Scientist: The target is large ribosomal subunit protein uL6, from Planctomycetota.

Target sequence: MSRLGKKPVAIPEKVTISVTNGVINVEGPLGKLSYEHRPEVSVTVNSDSNEVVVAAASDSRESKAFHGLTRALVSNMLEGVSKGYEKRLEIVGVGYLAAIAGDILQMRVGYANEIHKKIPADLTVTCPDQTHVLIKGIDKQRVGQFAAECRSARKPEPYKGKGVRYQGELIKLKPGKAASK

Starting minibinder sequence: SEEEDDEKIDKLFDLIEELANYYYENGELPEDLLQKLKEYGLQFEALEGDYEEITEEMISQVEEMKKKYKSPKAQKDLNFIKELLKELLKYIQQ

Structure prediction before any mutation:
Amino acid sequence: MSRLGKKPVAIPEKVTISVTNGVINVEGPLGKLSYEHRPEVSVTVNSDSNEVVVAAASDSRESKAFHGLTRALVSNMLEGVSKGYEKRLEIVGVGYLAAIAGDILQMRVGYANEIHKKIPADLTVTCPDQTHVLIKGIDKQRVGQFAAECRSARKPEPYKGKGVRYQGELIKLKPGKAASK
Amino acid sequence: SEEEDDEKIDKLFDLIEELANYYYENGELPEDLLQKLKEYGLQFEALEGDYEEITEEMISQVEEMKKKYKSPKAQKDLNFIKELLKELLKYIQQ
Repeated sequence: MSRLGKKPVAIPEKVTISVTNGVINVEGPLGKLSYEHRPEVSVTVNSDSNEVVVAAASDSRESKAFHGLTRALVSNMLEGVSKGYEKRLEIVGVGYLAAIAGDILQMRVGYANEIHKKIPADLTVTCPDQTHVLIKGIDKQRVGQFAAECRSARKPEPYKGKGVRYQGELIKLKPGKAASK
Repeated sequence: SEEEDDEKIDKLFDLIEELANYYYENGELPEDLLQKLKEYGLQFEALEGDYEEITEEMISQVEEMKKKYKSPKAQKDLNFIKELLKELLKYIQQ
């Protein structure tokens, strides 16, 4: 825990980061992010080494917890504005489909009506084919949360795995009978 | 005993930290971690759906736990847990 929090975070090429009045501002090729950090931590930009150092104010458990959290968030913001984040969803099931219509992700996942999810302006959502959804953005948590919301529209069922899953997600399947109890 | 209560709350803290980190990595509050939190004393009904509501319920339940667990260590730890949950809520709401 504290080992990761003490290690400096490298600033990627073409990314700038500054801290003003407790607000971390990160700008890169893909956009800008900001985050107001907790007073229990300090964030220092070292331009000579091109690194960011997140330090705990004390050895208290409280300071160490926020230290680790803040370091993770800084690392995520730096990668997000430079390379971006993506999540891929797979739609499994006969007749299950996904498509994009304007700013709406449409999913046919076994209900009588299509599920419509409005695509937030800060995300890019595409369907490489009718059974896959690609979600991209610079904010890791925003990408993950939209992916989780889409998956929750029809979670994989335990017998055939039909539903919306993260690509590569391992689904534990039950036998059709209670043989493995 | 206060020692057993303090250990329970200490494990609760570890689970909340694990939950928050999982969210930052994946954007998900996983049901298995939420279920574990119930086993360590949080009494909330929502396991699915609105992450803002789930997190707000957890904060409310930590406040109720502060009325029950009076030791100085428990009070301090529960305050820390509350602050972690508030930070999580802030990030969920953005």

Colleague: All structures and binding outcomes here are computer predictions, not measurements.

Scientist: What does the first trial, N26H in the binder's helix 1, do?

Colleague: It is predicted to be harmless, with no benefit, so the starting design stays. N26 only grazes target K87 and G144, and histidine remains just as peripheral, brushing G144. Binder L84 also loses contact with target A65.

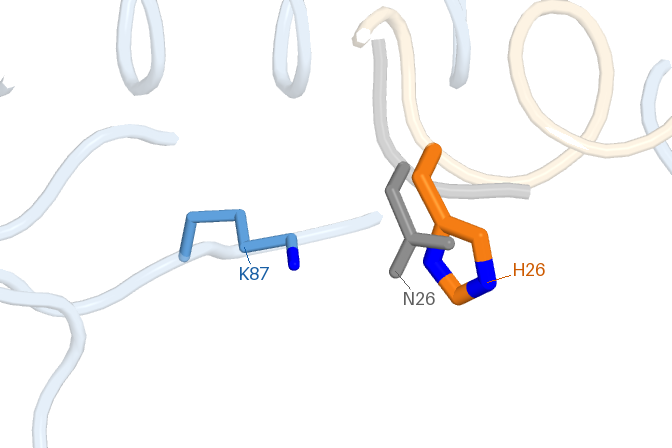
N26H near target K87, with the old side chain in gray, the new one in orange and the target residue in blue. Only one of the repeated predictions is pictured each time, with dashes for its possible hydrogen bonds; only those that persist from model to model count as bonds in the text.

Scientist: And F13E, in the same helix?

Colleague: Predicted affinity holds steady. Phenylalanine rests against target R61, and glutamate keeps that contact while adding a salt bridge. However, binder D10 loses its salt bridge and backbone hydrogen bond to R61, so one acid may simply replace another. Binder E87 also gains a salt bridge with target R38. Mutations that tie are left behind, so F13 stays.

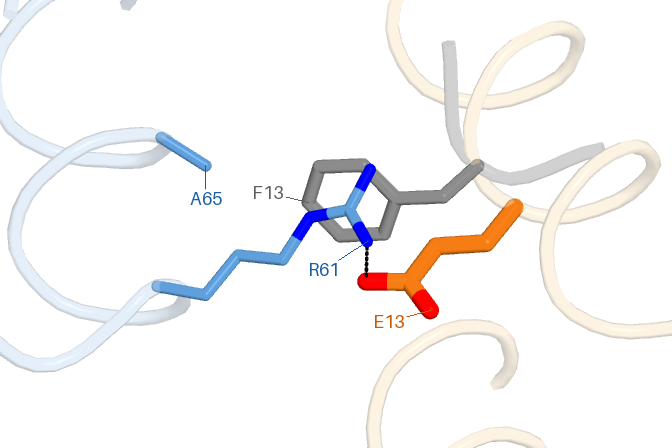
F13E with target R61 and A65.

Scientist: What about Q94Y, at the binder's C-terminus?

Colleague: It ranks about the same. A hydrogen bond to target D139 gives way to a ring lying against target R142, and binder E48 comes into contact with target K155. The exchange appears roughly even.

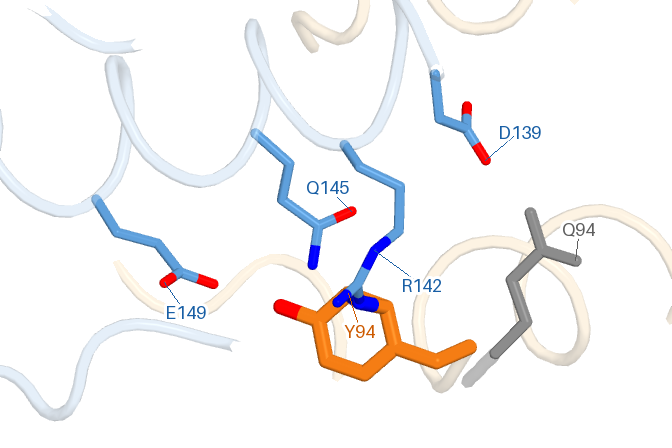
Q94Y with target D139, R142, Q145 and E149.

Scientist: How does F80Y in helix 4 fare?

Colleague: Computed binding is essentially unchanged. Both rings sit against target E62, and tyrosine also reaches target R61. There seems to be room for the hydroxyl but little reward for it.

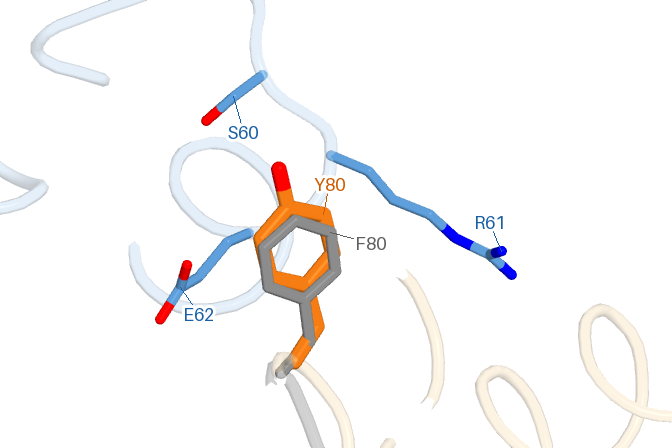
F80Y beside target S60, R61 and E62.

Scientist: What happens with E83I, a turn further along?

Colleague: Predicted affinity rises, making this the best design so far. The mutation trades a salt bridge with target R38 for hydrophobic contact with target F66. Elsewhere, binder N21 meets target L69, while binder L84 leaves target A65. Covering an aromatic surface may be worth more than the charge pair, at least in this version of the binder.

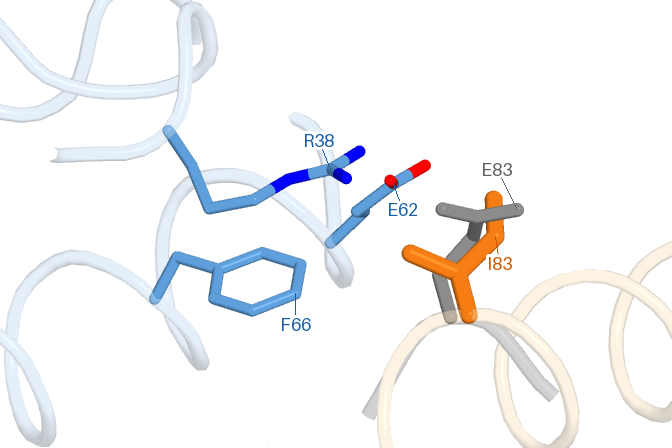
E83I with target R38, E62 and F66.

Scientist: With I83 carried forward, what does D77G in helix 4 do?

Colleague: It scores level with the best design so far. Glycine gives up the aspartate's salt bridge with target R61 and makes no lasting contact. Meanwhile, binder K73 no longer sits near the like charge of R61, and binder F80 gains contact with target F66, which may offset the loss.

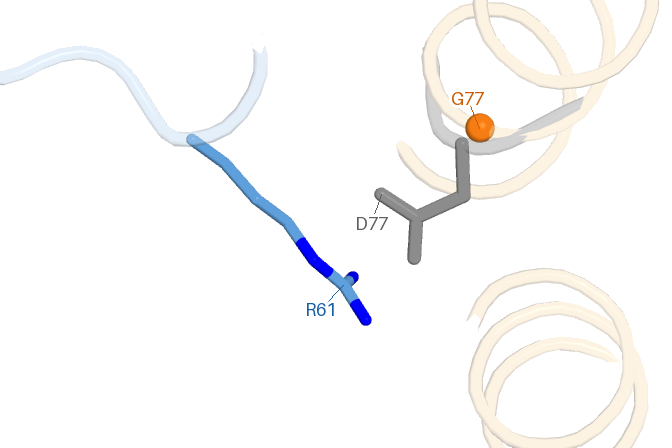
D77G near target R61.

Scientist: And Y24V, back in helix 1?

Colleague: Computed binding goes up sharply, and V24 joins I83 in the best design so far. Tyrosine lies against target L69 and L73, whereas valine nestles against target A72 and L73. The backbone hydrogen bonds to target N76 and Q141 persist, and binder Y91 gains a hydrogen bond to target Y35. A compact nonpolar side chain probably fits this helical patch of alanine and leucine better than a long ring with a polar tip.

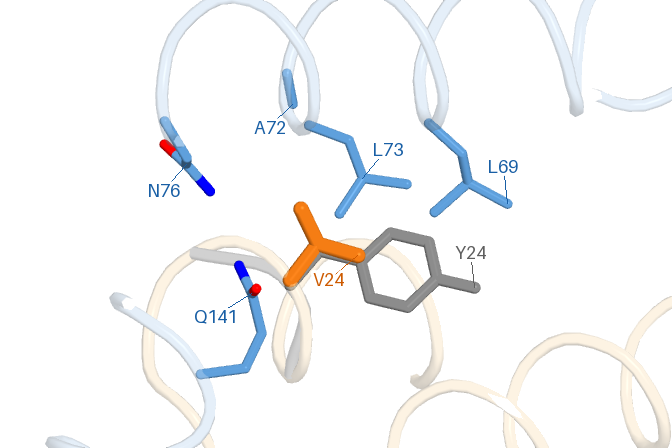
Y24V among target L69, A72, L73, N76 and Q141.

Scientist: What comes of D10E, earlier in that helix?

Colleague: The ranking hardly moves. Aspartate forms a salt bridge with target R61, while the longer glutamate only skims it. Keeping a charge does not guarantee keeping its pairing, though this pair seems to contribute little.

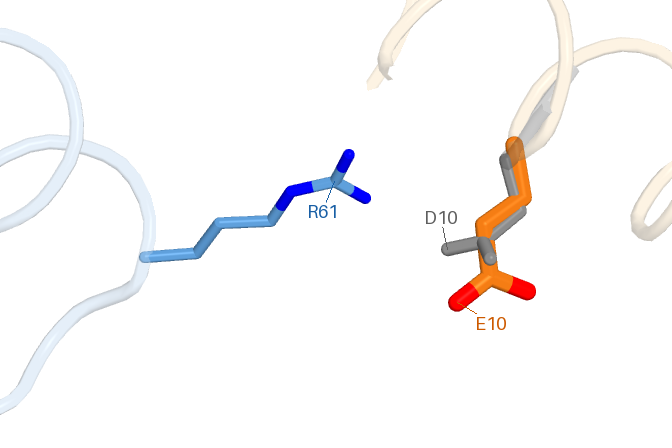
D10E beside target R61.

Scientist: How about L84M in helix 4?

Colleague: It is predicted to be harmless, but adds nothing. Leucine presses against target F66, whereas the more flexible methionine makes only faint contact with target A65 and F66. Neighboring binder residues also cover F66, perhaps cushioning the change.

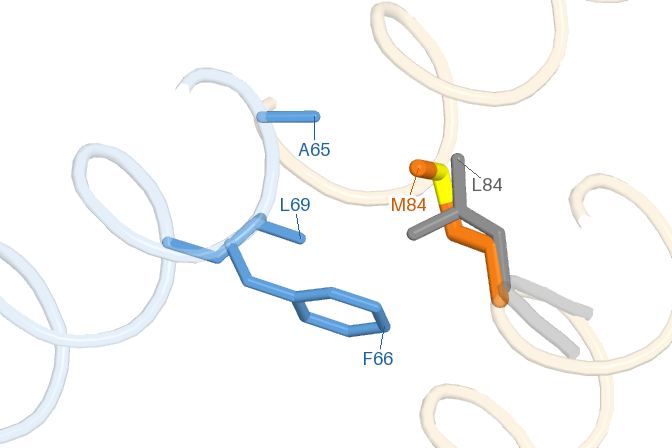
L84M with target A65, F66 and L69.

Scientist: What does the trial of I83W show?

Colleague: Predicted affinity falls steeply, so I83 stays. Tryptophan still contacts target F66 and extends to target E40, but binder N21 loses its contact with target L69. The bulky ring may disturb how the binder's helices settle onto the target. Reaching more residues need not mean fitting better.

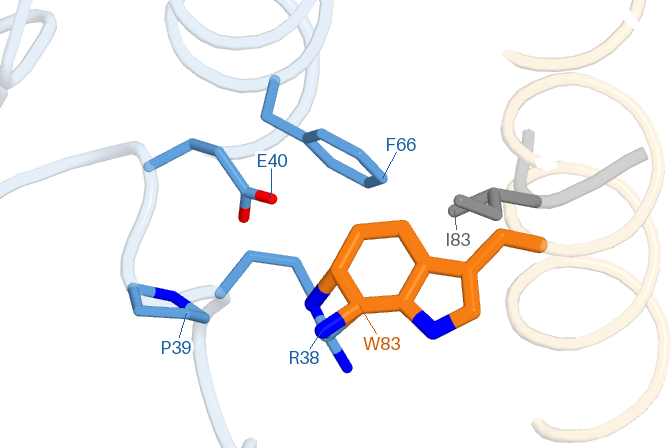
I83W with target R38, P39, E40 and F66.

Scientist: And E28D, in the loop after helix 1?

Colleague: It ties with the best design so far. Glutamate touches target A148 and Y166 and hydrogen-bonds to the latter. The shorter aspartate keeps only A148, suggesting that the link to Y166 is dispensable.

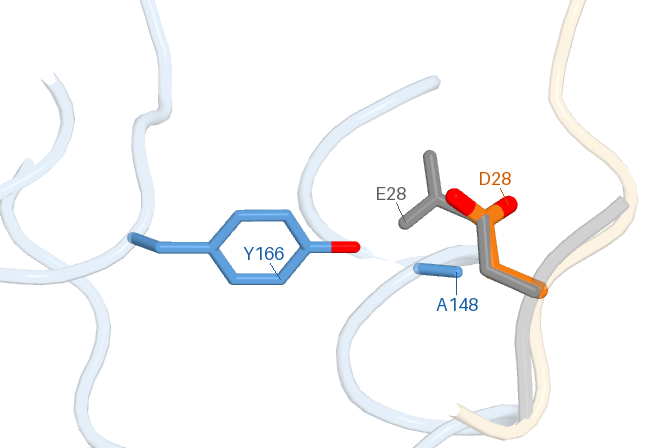
E28D near target A148 and Y166.

Scientist: Where does E87Q in helix 4 rank?

Colleague: About level again. Like glutamate, glutamine hydrogen-bonds to target Y35 and lies along target R38 and F66, although binder K90 loses its hydrogen bond to the backbone of target E36. Shape and hydrogen bonding may matter more here than negative charge.

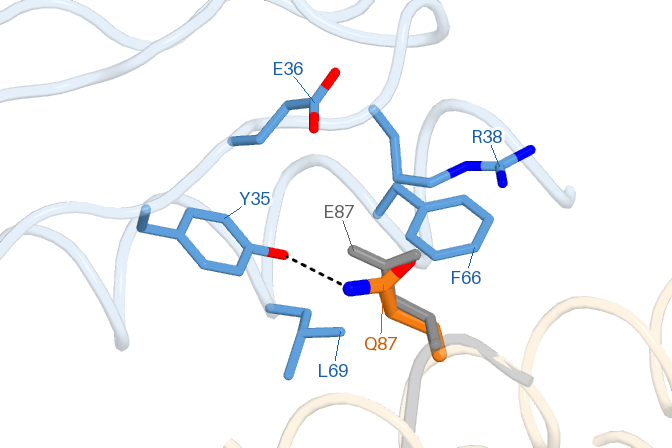
E87Q with target Y35, E36, R38, F66 and L69.

Scientist: What about I92T, near the end of that helix?

Colleague: It is predicted to be harmful, and I92 is kept. Isoleucine only brushes target Q145, while the threonine variant makes a backbone hydrogen bond to it. Other contacts disappear, however: binder E25's salt bridge with target K140, binder E28's contact with target A148, and binder K90's hydrogen bond to target E36. Isoleucine may help hold the binder's helices in position in a way the smaller, polar threonine cannot.

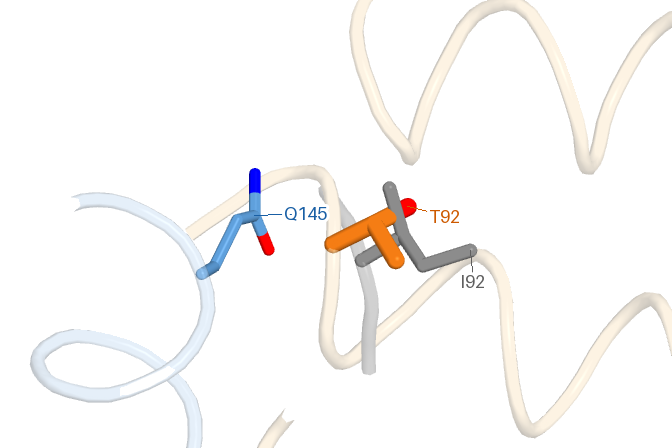
I92T beside target Q145.

Scientist: And next door, Y91I?

Colleague: That ranks higher and becomes the best design so far. Isoleucine keeps the contacts with target Y35 and L73 but gives up the tyrosine's hydrogen bond to Y35. Binder A20 and N21 also lose contact with target L69, and binder E25 loses a backbone hydrogen bond to target K140. These losses don't explain the gain, though a smaller aliphatic group may suit the hydrophobic patch better.

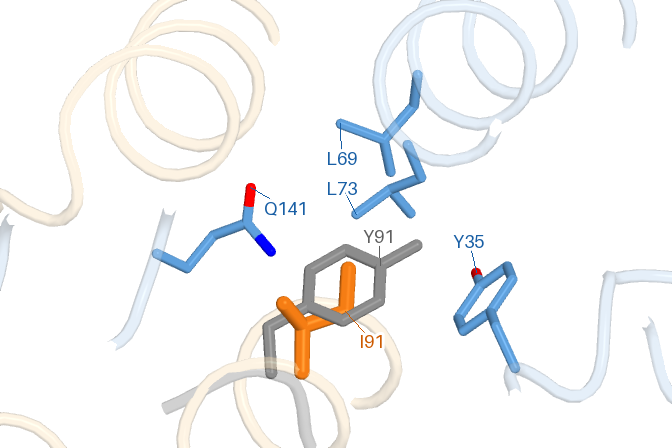
Y91I among target Y35, L69, L73 and Q141.

Scientist: With I91 in place, what does L37I in helix 2 do?

Colleague: Predicted affinity stays where it is. Neither side chain makes a persistent contact with the target, and the swap preserves size and hydrophobicity.

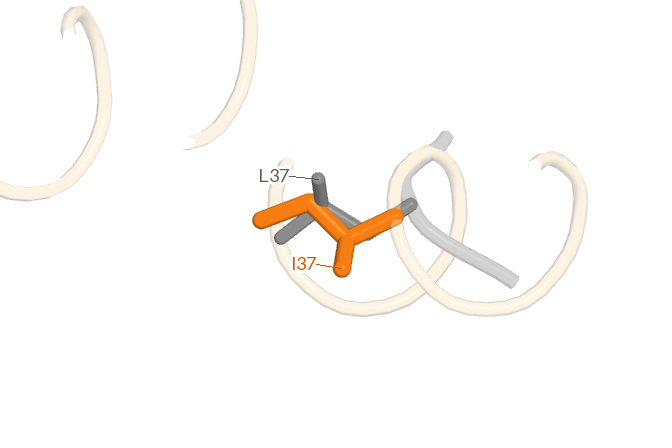
L37I, with no target residue near enough to be drawn.

Scientist: What about I83E, restoring the starting residue?

Colleague: It scores about the same, so I83 remains. Contact with target F66 gives way to the original salt bridge with target R38, and binder I91 gains contact with target L69. Isoleucine's earlier advantage therefore seems to depend on its surroundings: with V24 and I91 present, either residue serves.

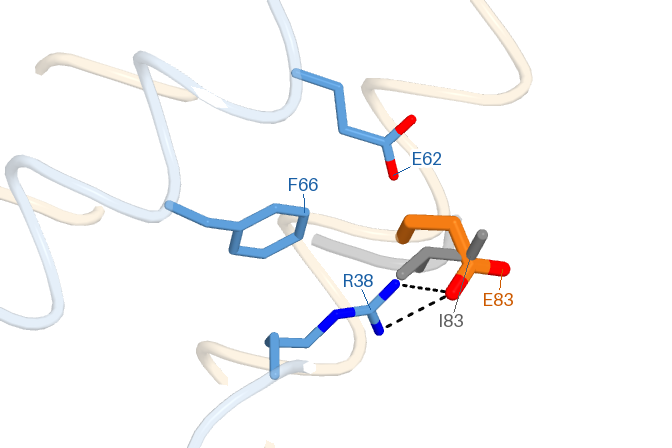
I83E with target R38, E62 and F66.

Scientist: How does L47Y, in a binder loop, compare?

Colleague: It is predicted to be neutral. Leucine has no stable contact with the target, and tyrosine finds none despite its longer reach.

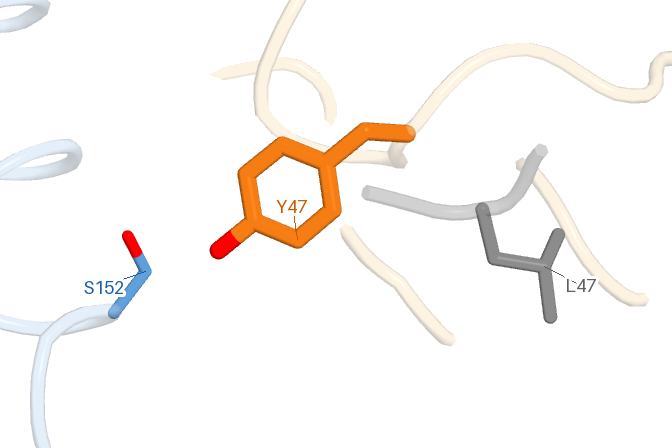
L47Y near target S152, with the old binder overlaid on the new pose.

Scientist: And E31I in helix 2?

Colleague: Computed binding shows no real shift, and E31 stays. Its salt bridge with target K155 is replaced by a glancing contact from isoleucine. That charge pair may be worth little because water competes for both partners.

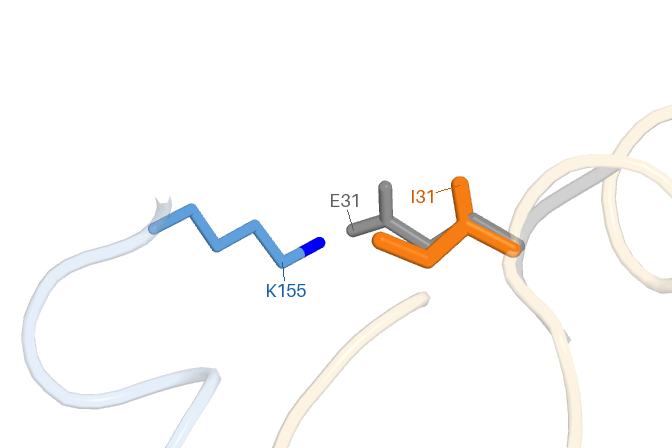
E31I beside target K155.

Scientist: Which design ranks highest overall?

Colleague: The one carrying Y24V, E83I and Y91I. It scores far above the start, and its interface is predicted with confidence.

Its sequence: SEEEDDEKIDKLFDLIEELANYYVENGELPEDLLQKLKEYGLQFEALEGDYEEITEEMISQVEEMKKKYKSPKAQKDLNFIKILLKELLKIIQQ

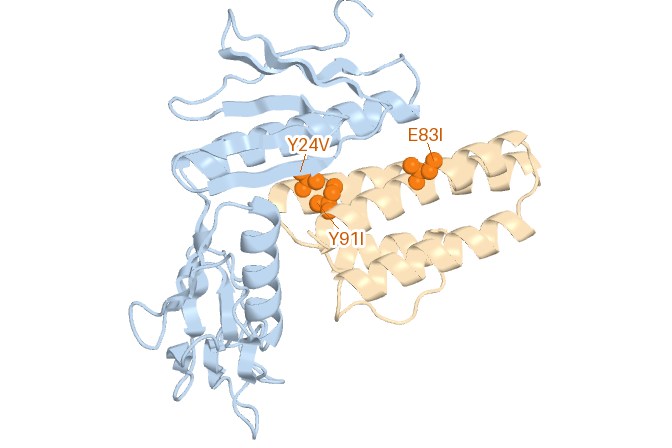
The whole final complex, with the target in pale blue, the binder in pale orange and side chains that differ from the start as orange spheres.

Scientist: So what does this target want from a binder?

Colleague: The predictions favor compact hydrophobic side chains on binder helices 1 and 4, facing the patch formed by target Y35, F66, L69, A72 and L73. Valine at binder position 24 brings the largest gain and touches L69, A72 and L73 in the final model. Isoleucine at 91 sits against target Y35 and L73. Both outrank tyrosine.

Binder F80, I83 and L84 cover target F66, with some latitude: position 80 accepts tyrosine, 84 accepts methionine, and 83 accepts glutamate once V24 and I91 are present. At binder position 87, either glutamate or glutamine supplies the hydrogen bond to target Y35. Individual salt bridges to target R61 and K155 can go with little predicted cost, though that doesn't show they could all go together.

The predictions argue against the bulk of tryptophan at 83, and against threonine at 92, where isoleucine is favored even though it scarcely meets the target. On this surface, a nonpolar side chain of fitting size appears to count for more than an extra hydrogen bond or charge pair.